The target is an EthD domain-containing protein from the fungal family Mycosphaerellaceae, possibly just one domain of it. The site is a helical surface and the loop and strand that follow it, and a 93-residue minibinder meets it mainly with its second and third helices.

Target sequence: MSDSRPNKPPQGLYKLTIHAYCRKDISEEQFHNHWTNSHAPKVSSFLRKYGIVGYTQYHTPSWIRKEMAEKLHTLGSFATDNVSDFDGYVELWMPDLRCYEEARKDPYYASVITPDEEEFFDFSRSKITVGWEEVYIDPRKDGEVDASVYGNGS

Starting binder: SSSSSSSSSSASRARARAALEELAARAKNIFLKFYLLSVAEVLFQPDFEEELRKVLKTLDKLEEQFAALGPDGEDSVEIIRAMREVIREVLAS

On the target, the site runs from Tyr100 to Ile128, with Ile18, Arg23 and Asp25 nearby. Every residue mentioned between positions 29 and 69 is the binder's. All structures and binding outcomes here come from computation, and none has been measured. Each design modifies the current lead, the best binder up to that point, which is initially the starting sequence.

Does Phe34→Val + Gln65→Met + Leu69→Tyr leave binding unchanged?

Prediction: No, it drops sharply, and the complex cannot be modelled reliably. In the lead, Phe34 on the second helix rests against the target's Tyr100, Glu101 and Arg104. On the third, Gln65 hydrogen-bonds to Glu118 and the backbone around Phe123, and Leu69 touches Ser124. Valine lacks the ring's reach and methionine lacks the amide, so either loss could matter.

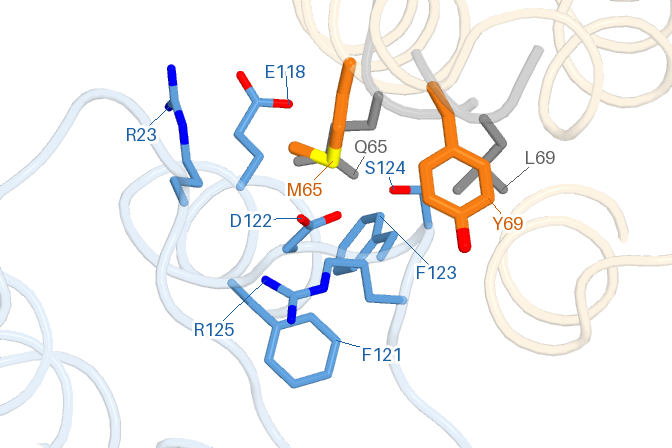
Gln65→Met and Leu69→Tyr near target Glu118, Phe123 and Ser124, with old side chains gray, new ones orange and target residues blue. Throughout, dashed lines are the polar contacts of just the one model drawn; the discussion ignores those that don't recur across predictions.

Is Glu41→Lys + Leu62→Ile + Leu69→Met bad news for binding?

Prediction: Yes, very bad news. Lys41 keeps the target's Pro107 and reaches Lys105, bringing like charges together. Ile62 keeps Phe123 but loses Glu118, while Met69 still touches Ser124. Binder Ser38 gains a hydrogen bond and Lys61 a salt bridge, so the contacts don't readily explain so large a fall.

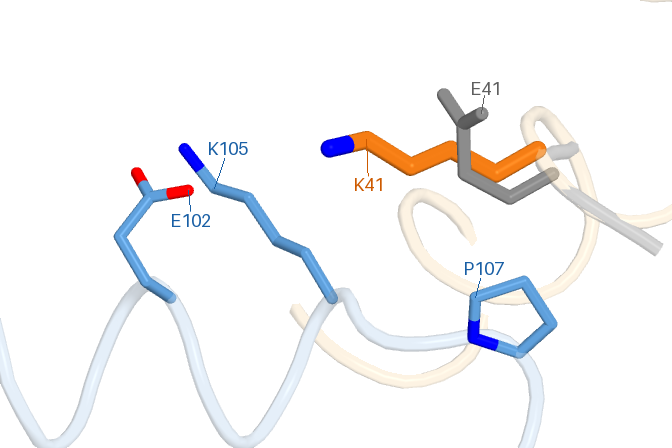
Glu41→Lys beside target Glu102, Lys105 and Pro107.

Is binding lower or higher after Phe31→Leu + Ser38→Val + Val42→Tyr?

Prediction: Much lower, with no dependable placement of the binder. The lead's Phe31 contacts the target's Ile18, Phe123 and Ser126, Ser38 lies against Lys105 and Ala110, and Val42 meets Pro107. Larger side chains at 38 and 42 may crowd the second helix away from the target.

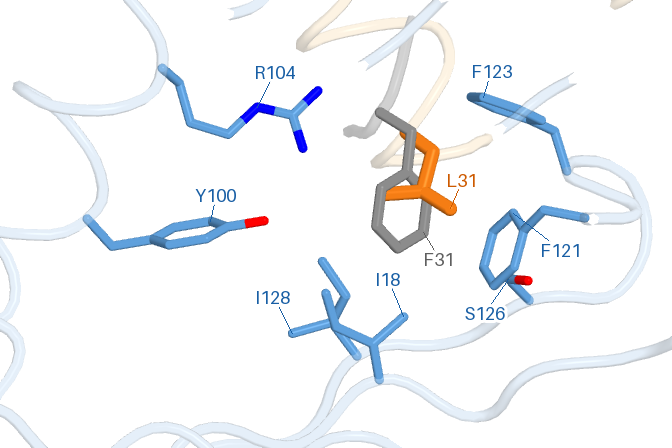
Phe31→Leu among target Ile18, Phe123 and Ser126.

Would Phe34→Ser + Leu37→Asp + Gln45→Tyr help or hurt the interaction?

Prediction: Hurt, badly, leaving the bound arrangement uncertain. Serine gives up the ring at 34, and aspartate replaces the greasy Leu37 that lay along the target's Lys105. Charge attraction may be a poor exchange for that nonpolar surface. What tyrosine does in the loop, where Gln45 touched Pro107, is unclear.

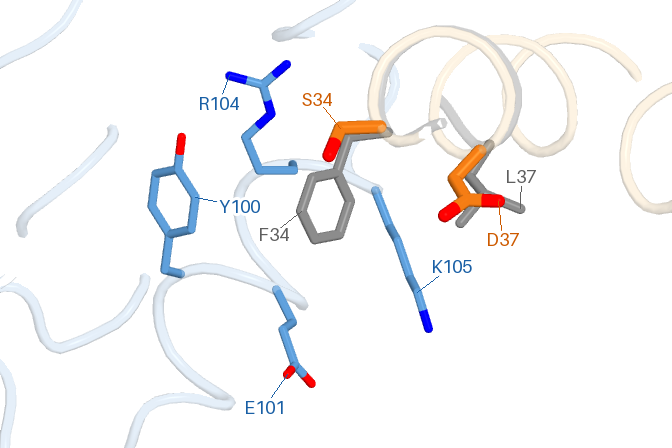
Phe34→Ser and Leu37→Asp facing target Tyr100, Glu101, Arg104 and Lys105.

Does binding stay where it is with Ile30→Phe + Tyr35→Phe + Leu69→His?

Prediction: Yes, essentially. Phe30 keeps the target's Ile128 and picks up Tyr100, which binder Phe34 lets go. Phe35 covers Ala110 and Thr114 as tyrosine did, suggesting the hydroxyl is dispensable, and His69 adds a hydrogen bond to the Ser124 backbone. With no net gain, the starting binder remains the lead.

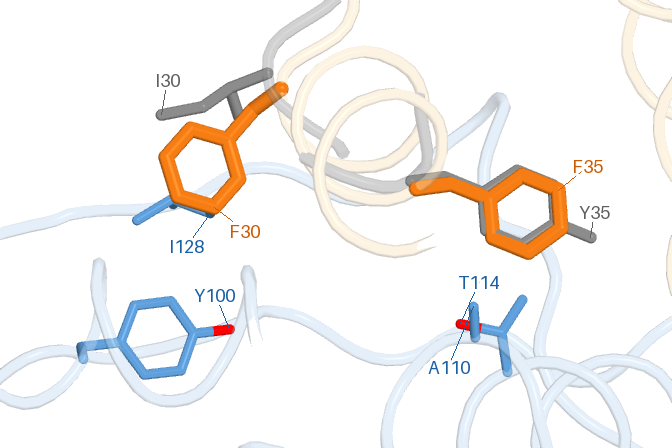
Tyr35→Phe and Ile30→Phe with target Tyr100, Ala110, Thr114 and Ile128.

Does Phe34→Asn + Glu41→Pro + Glu51→Gly spell trouble for binding?

Prediction: Yes, serious trouble, and no convincing complex emerges. Besides removing the ring at 34, this design gives up the hydrogen bond from Glu51 to the target's Ser111. Proline tends to break helices and glycine to loosen them, so both binding helices may suffer.

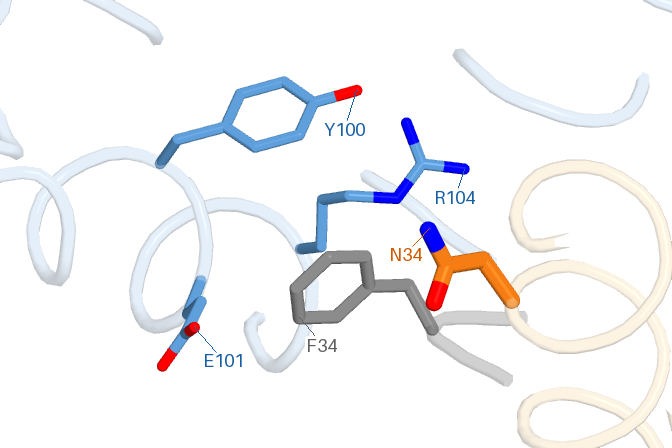
Phe34→Asn opposite target Tyr100, Glu101 and Arg104.

Does binding end up lower or higher with Val39→Met + Leu62→Gln + Gln65→Leu?

Prediction: Far lower. Met39 only grazes the target's Ala110, like the valine before it. Gln62 hydrogen-bonds to Glu118 but no longer rests against Phe123, and Leu65 keeps Asp122 while losing glutamine's hydrogen bonds. Swapping the polar and greasy roles of these neighbours seems to suit the target poorly.

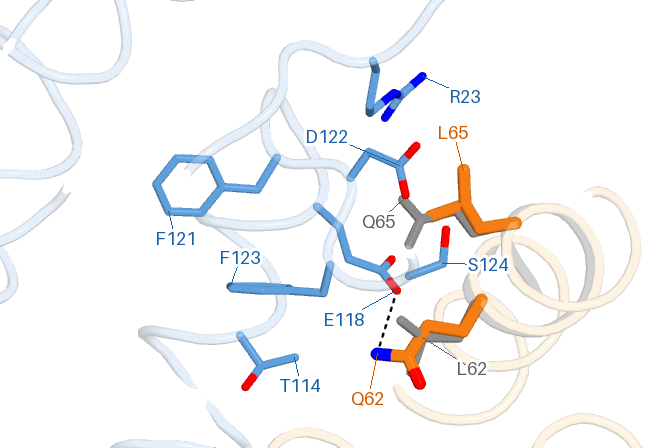
Gln65→Leu and Leu62→Gln near target Glu118, Asp122 and Phe123.

Would Phe31→Asn + Thr58→Ile + Lys61→Arg help or hurt?

Prediction: Help. Asn31 gives up the target's Ile18, but keeps Phe123 and hydrogen-bonds to Ser126. On the third helix, Ile58 settles against Pro115, which threonine hardly reached, and Arg61 forms a salt bridge with Glu118. These well-matched pairings apparently outweigh Gln65's lost contacts with Phe121 and Asp122, though the credit can't be divided. All three substitutions carry forward as the current lead.

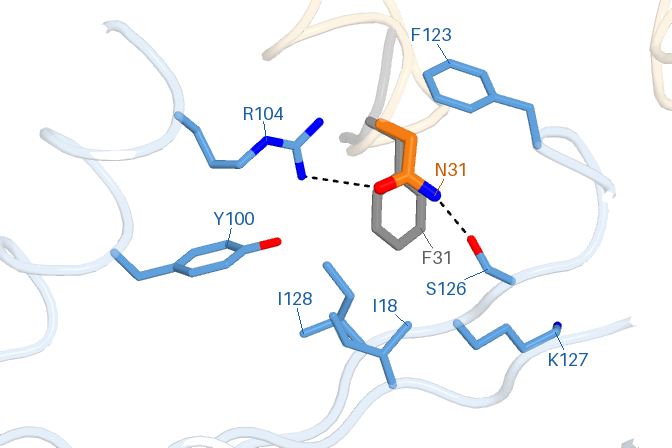
Phe31→Asn with target Ile18, Arg104, Phe123 and Ser126.

Is binding unaffected by Tyr35→Ile + Arg61→Thr + Gln65→Val?

Prediction: No, it falls steeply, and the binder's position becomes doubtful. Ile35 removes the ring over the target's Ala110 and Thr114, Thr61 cannot form a salt bridge with Glu118, and Val65 has no amide for the Phe123 backbone. All three newcomers also branch close to the main chain, which helices tend to dislike.

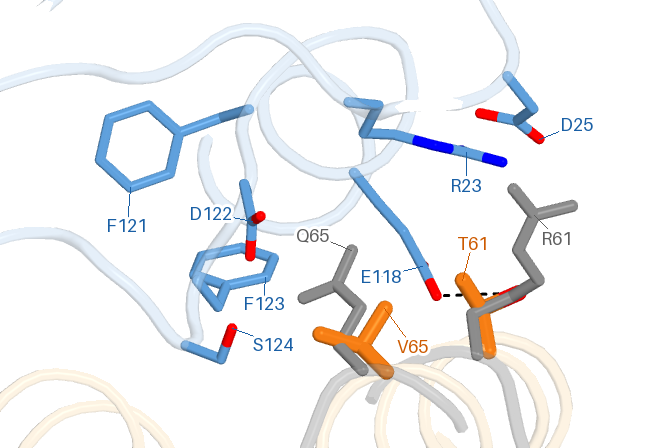
Gln65→Val and Arg61→Thr near target Asp25, Glu118 and Phe123.

Would Ser38→Asp + Glu51→Leu + Leu62→Phe be bad news for the binder?

Prediction: Yes, by a wide margin. Asp38 forms a salt bridge with the target's Arg104 but leaves Lys105 and Ala110, and its neighbours Tyr35 and Leu37 lose contacts too. Leu51 touches Ser111 without the hydrogen bond, while Phe62 extends from Phe123 to Thr114 and Glu118. A charge at the snug position 38 may disturb how the second helix sits.

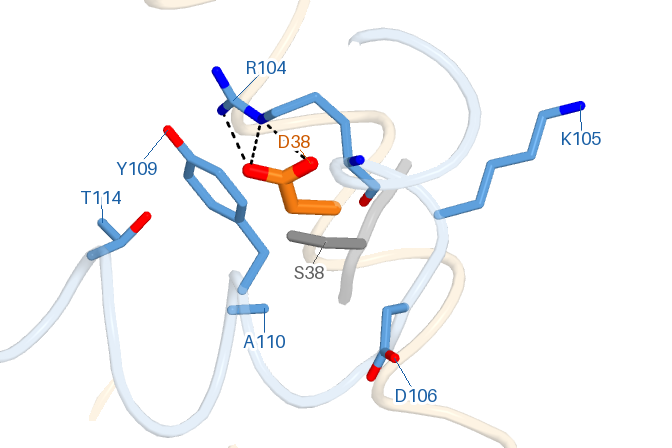
Ser38→Asp among target Arg104, Lys105 and Ala110.

Is binding weaker or stronger after Asn29→His + Phe34→Leu + Ile58→Phe?

Prediction: Much weaker. His29, in a loop that had little contact, gains a hydrogen bond to the target's Ser124 backbone. But Leu34 retains only Arg104, losing Tyr100 and Glu101, and Phe58 trades Pro115 for Thr114 and Glu118. Being hydrophobic may not be enough at 34, where the ring covers more ground.

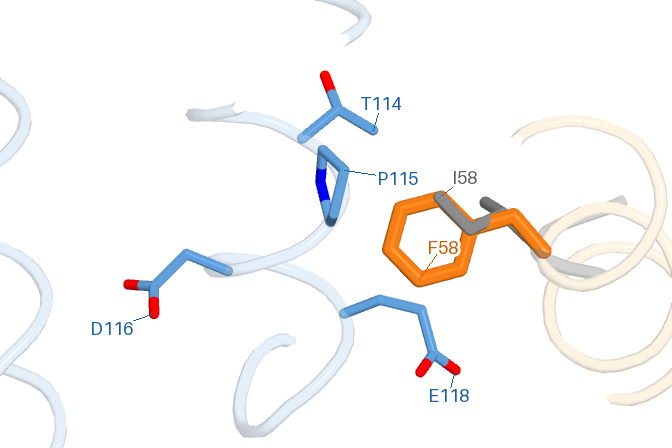
Ile58→Phe beside target Thr114, Pro115 and Glu118.

Does Asn31→Gly + Glu51→Thr + Gln65→Ile help the interaction or hurt it?

Prediction: It hurts greatly, and the modelled complex is unreliable. Glycine has no side chain to offer the target's Phe123 or Ser126, and isoleucine cannot replace Gln65's hydrogen bond to the Phe123 backbone. Thr51 shortens the side chain facing Ser111, with an effect that can't be separated here.

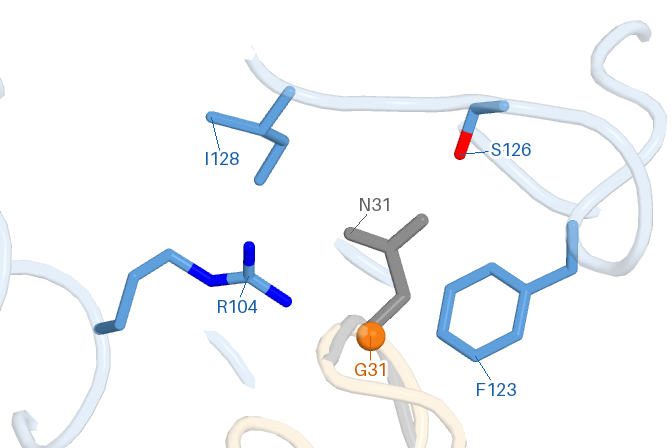
Asn31→Gly, laid onto the lead's pose, with target Arg104, Phe123 and Ser126.

Does Leu37→Lys + Leu62→Met + Gln65→Leu leave binding as it was?

Prediction: No, it goes far down, without a credible bound structure. Lys37 puts a positive charge where leucine met the target's Lys105, Met62 offers Phe123 a floppier partner, and the amide at 65 is gone again. Repulsion and the missing hydrogen bond are both plausible causes.

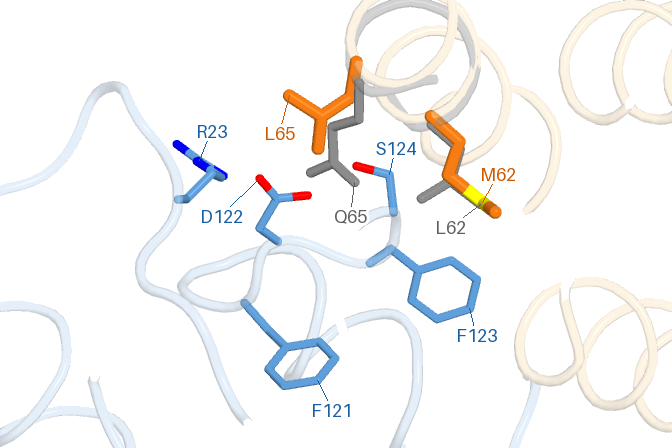
Gln65→Leu and Leu62→Met, laid onto the lead's pose, near target Asp122, Phe123 and Ser124.

Is Glu41→Arg + Glu51→Thr + Leu62→Phe bad news for the interaction?

Prediction: No, it's good news. Arg41 keeps the target's Pro107 and forms a salt bridge with Glu102, despite lying against the like-charged Lys105. The earlier lysine here made no such bridge. Thr51 touches Ser111 without hydrogen-bonding, and Phe62 spreads across Thr114, Glu118 and Phe123, while Ile58, Arg61 and Gln65 gain contacts. Thr51 and Phe62 each appeared in a much poorer design, so their companions evidently matter. All three join the current lead.

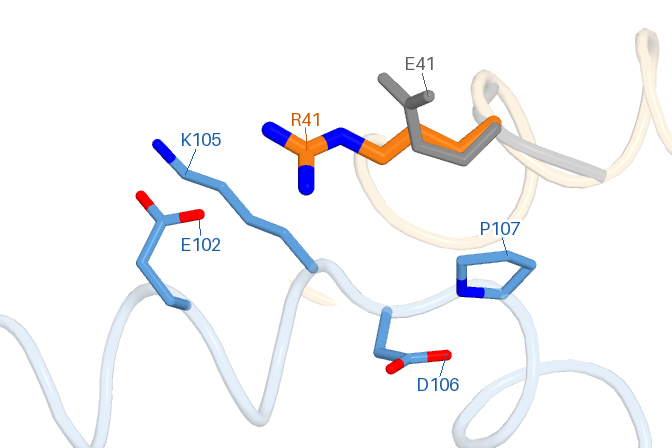
Glu41→Arg beside target Glu102, Lys105 and Pro107.

Is binding lower or higher following Asn31→Asp + Phe66→Ser + Leu69→Ser?

Prediction: A great deal lower. Asp31 keeps the target's Ser126 and turns a hydrogen bond with Arg104 into a salt bridge, but loses Phe123. On the third helix, Phe66 covered Phe123 and Ser124, and Leu69 met Ser124. The serines scarcely brush Ser124, and that lost coverage probably outweighs the charge pair.

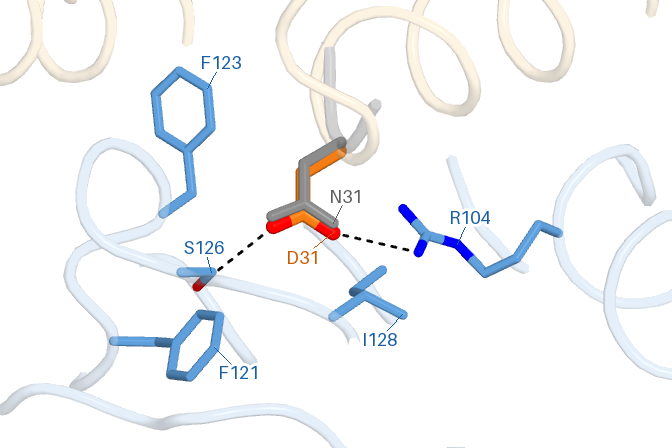
Asn31→Asp with target Arg104, Phe123 and Ser126.

Would Asn31→Asp + Arg61→Gln + Leu69→Glu help or hurt binding?

Prediction: Hurt, severely, with no trustworthy fit to the target. The lead's Arg61 forms salt bridges with the target's Asp25 and Glu118, which neutral glutamine cannot. Added acids at 31 and 69 may also be unwelcome near the target loop carrying Asp122.

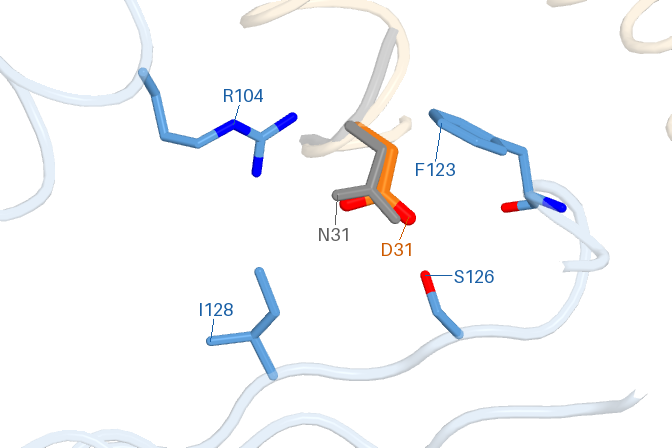
Asn31→Asp, laid onto the lead's pose, near target Arg104, Phe123 and Ser126.

Does binding hold steady with Phe34→Gln + Arg61→Met + Gln65→Tyr?

Prediction: No, it plunges, and the structure is too uncertain to read. The design removes the ring facing the target's Tyr100, the charge paired with Asp25 and Glu118, and the amide bonded to the Phe123 backbone. Any of these could contribute.

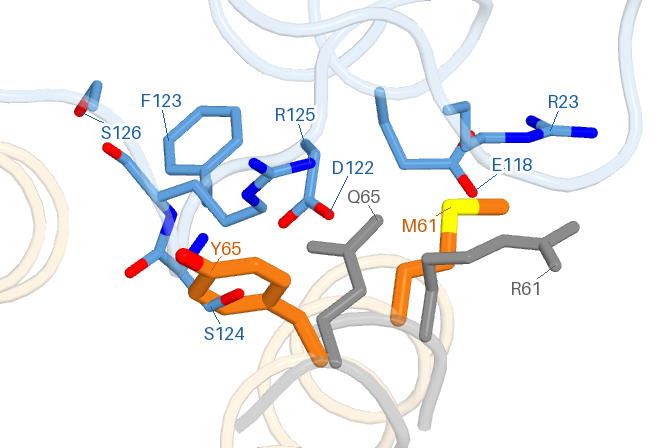
Gln65→Tyr and Arg61→Met, laid onto the lead's pose, near target Arg23, Glu118 and Phe123.

The best design overall carries Phe31→Asn + Glu41→Arg + Glu51→Thr + Thr58→Ile + Lys61→Arg + Leu62→Phe. It is predicted to bind better than the starting binder, and its interface is modelled with confidence.

Final binder: SSSSSSSSSSASRARARAALEELAARAKNINLKFYLLSVARVLFQPDFEETLRKVLKILDRFEEQFAALGPDGEDSVEIIRAMREVIREVLAS

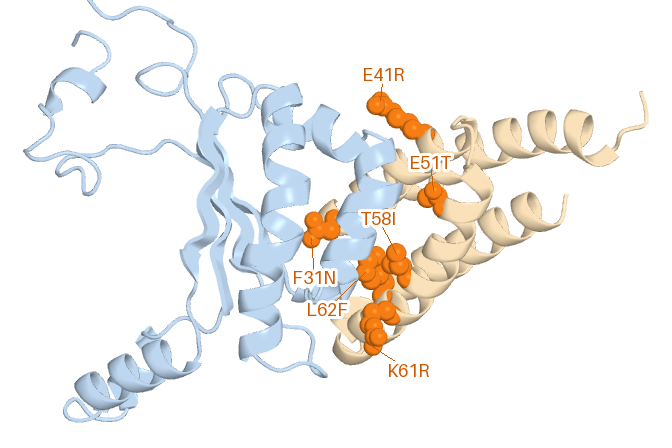
The whole final complex, with the target pale blue, the binder pale orange and side chains that differ from the start as orange spheres.

So what does this target want? Substitutions always came in threes, so each preference is an inference. On the binder's second helix, the predictions favor phenylalanine at 34 against the target's Tyr100, Glu101 and Arg104, an aromatic ring at 35 over Ala110 and Thr114, leucine at 37 along Lys105, and a small serine at 38. At either end, they favor a neutral amide at 31 for Arg104 and Ser126, and an arginine at 41 that reaches Glu102.

On the third helix, they favor isoleucine at 58 against the target's Pro115, arginine at 61 for Asp25 and Glu118, phenylalanines at 62 and 66 around Phe123, and glutamine at 65 bonded to the loop's backbone. Positions 30 and 69 appear to allow some variation, and the hydrogen bond from 51 seems optional.

Above all, the predictions argue against replacing Phe34 or Gln65, since every design that did so fared far worse. They also discourage charges at 37 or 38, stripping away the bulk at 66 and 69, and trading a close fit for a salt bridge.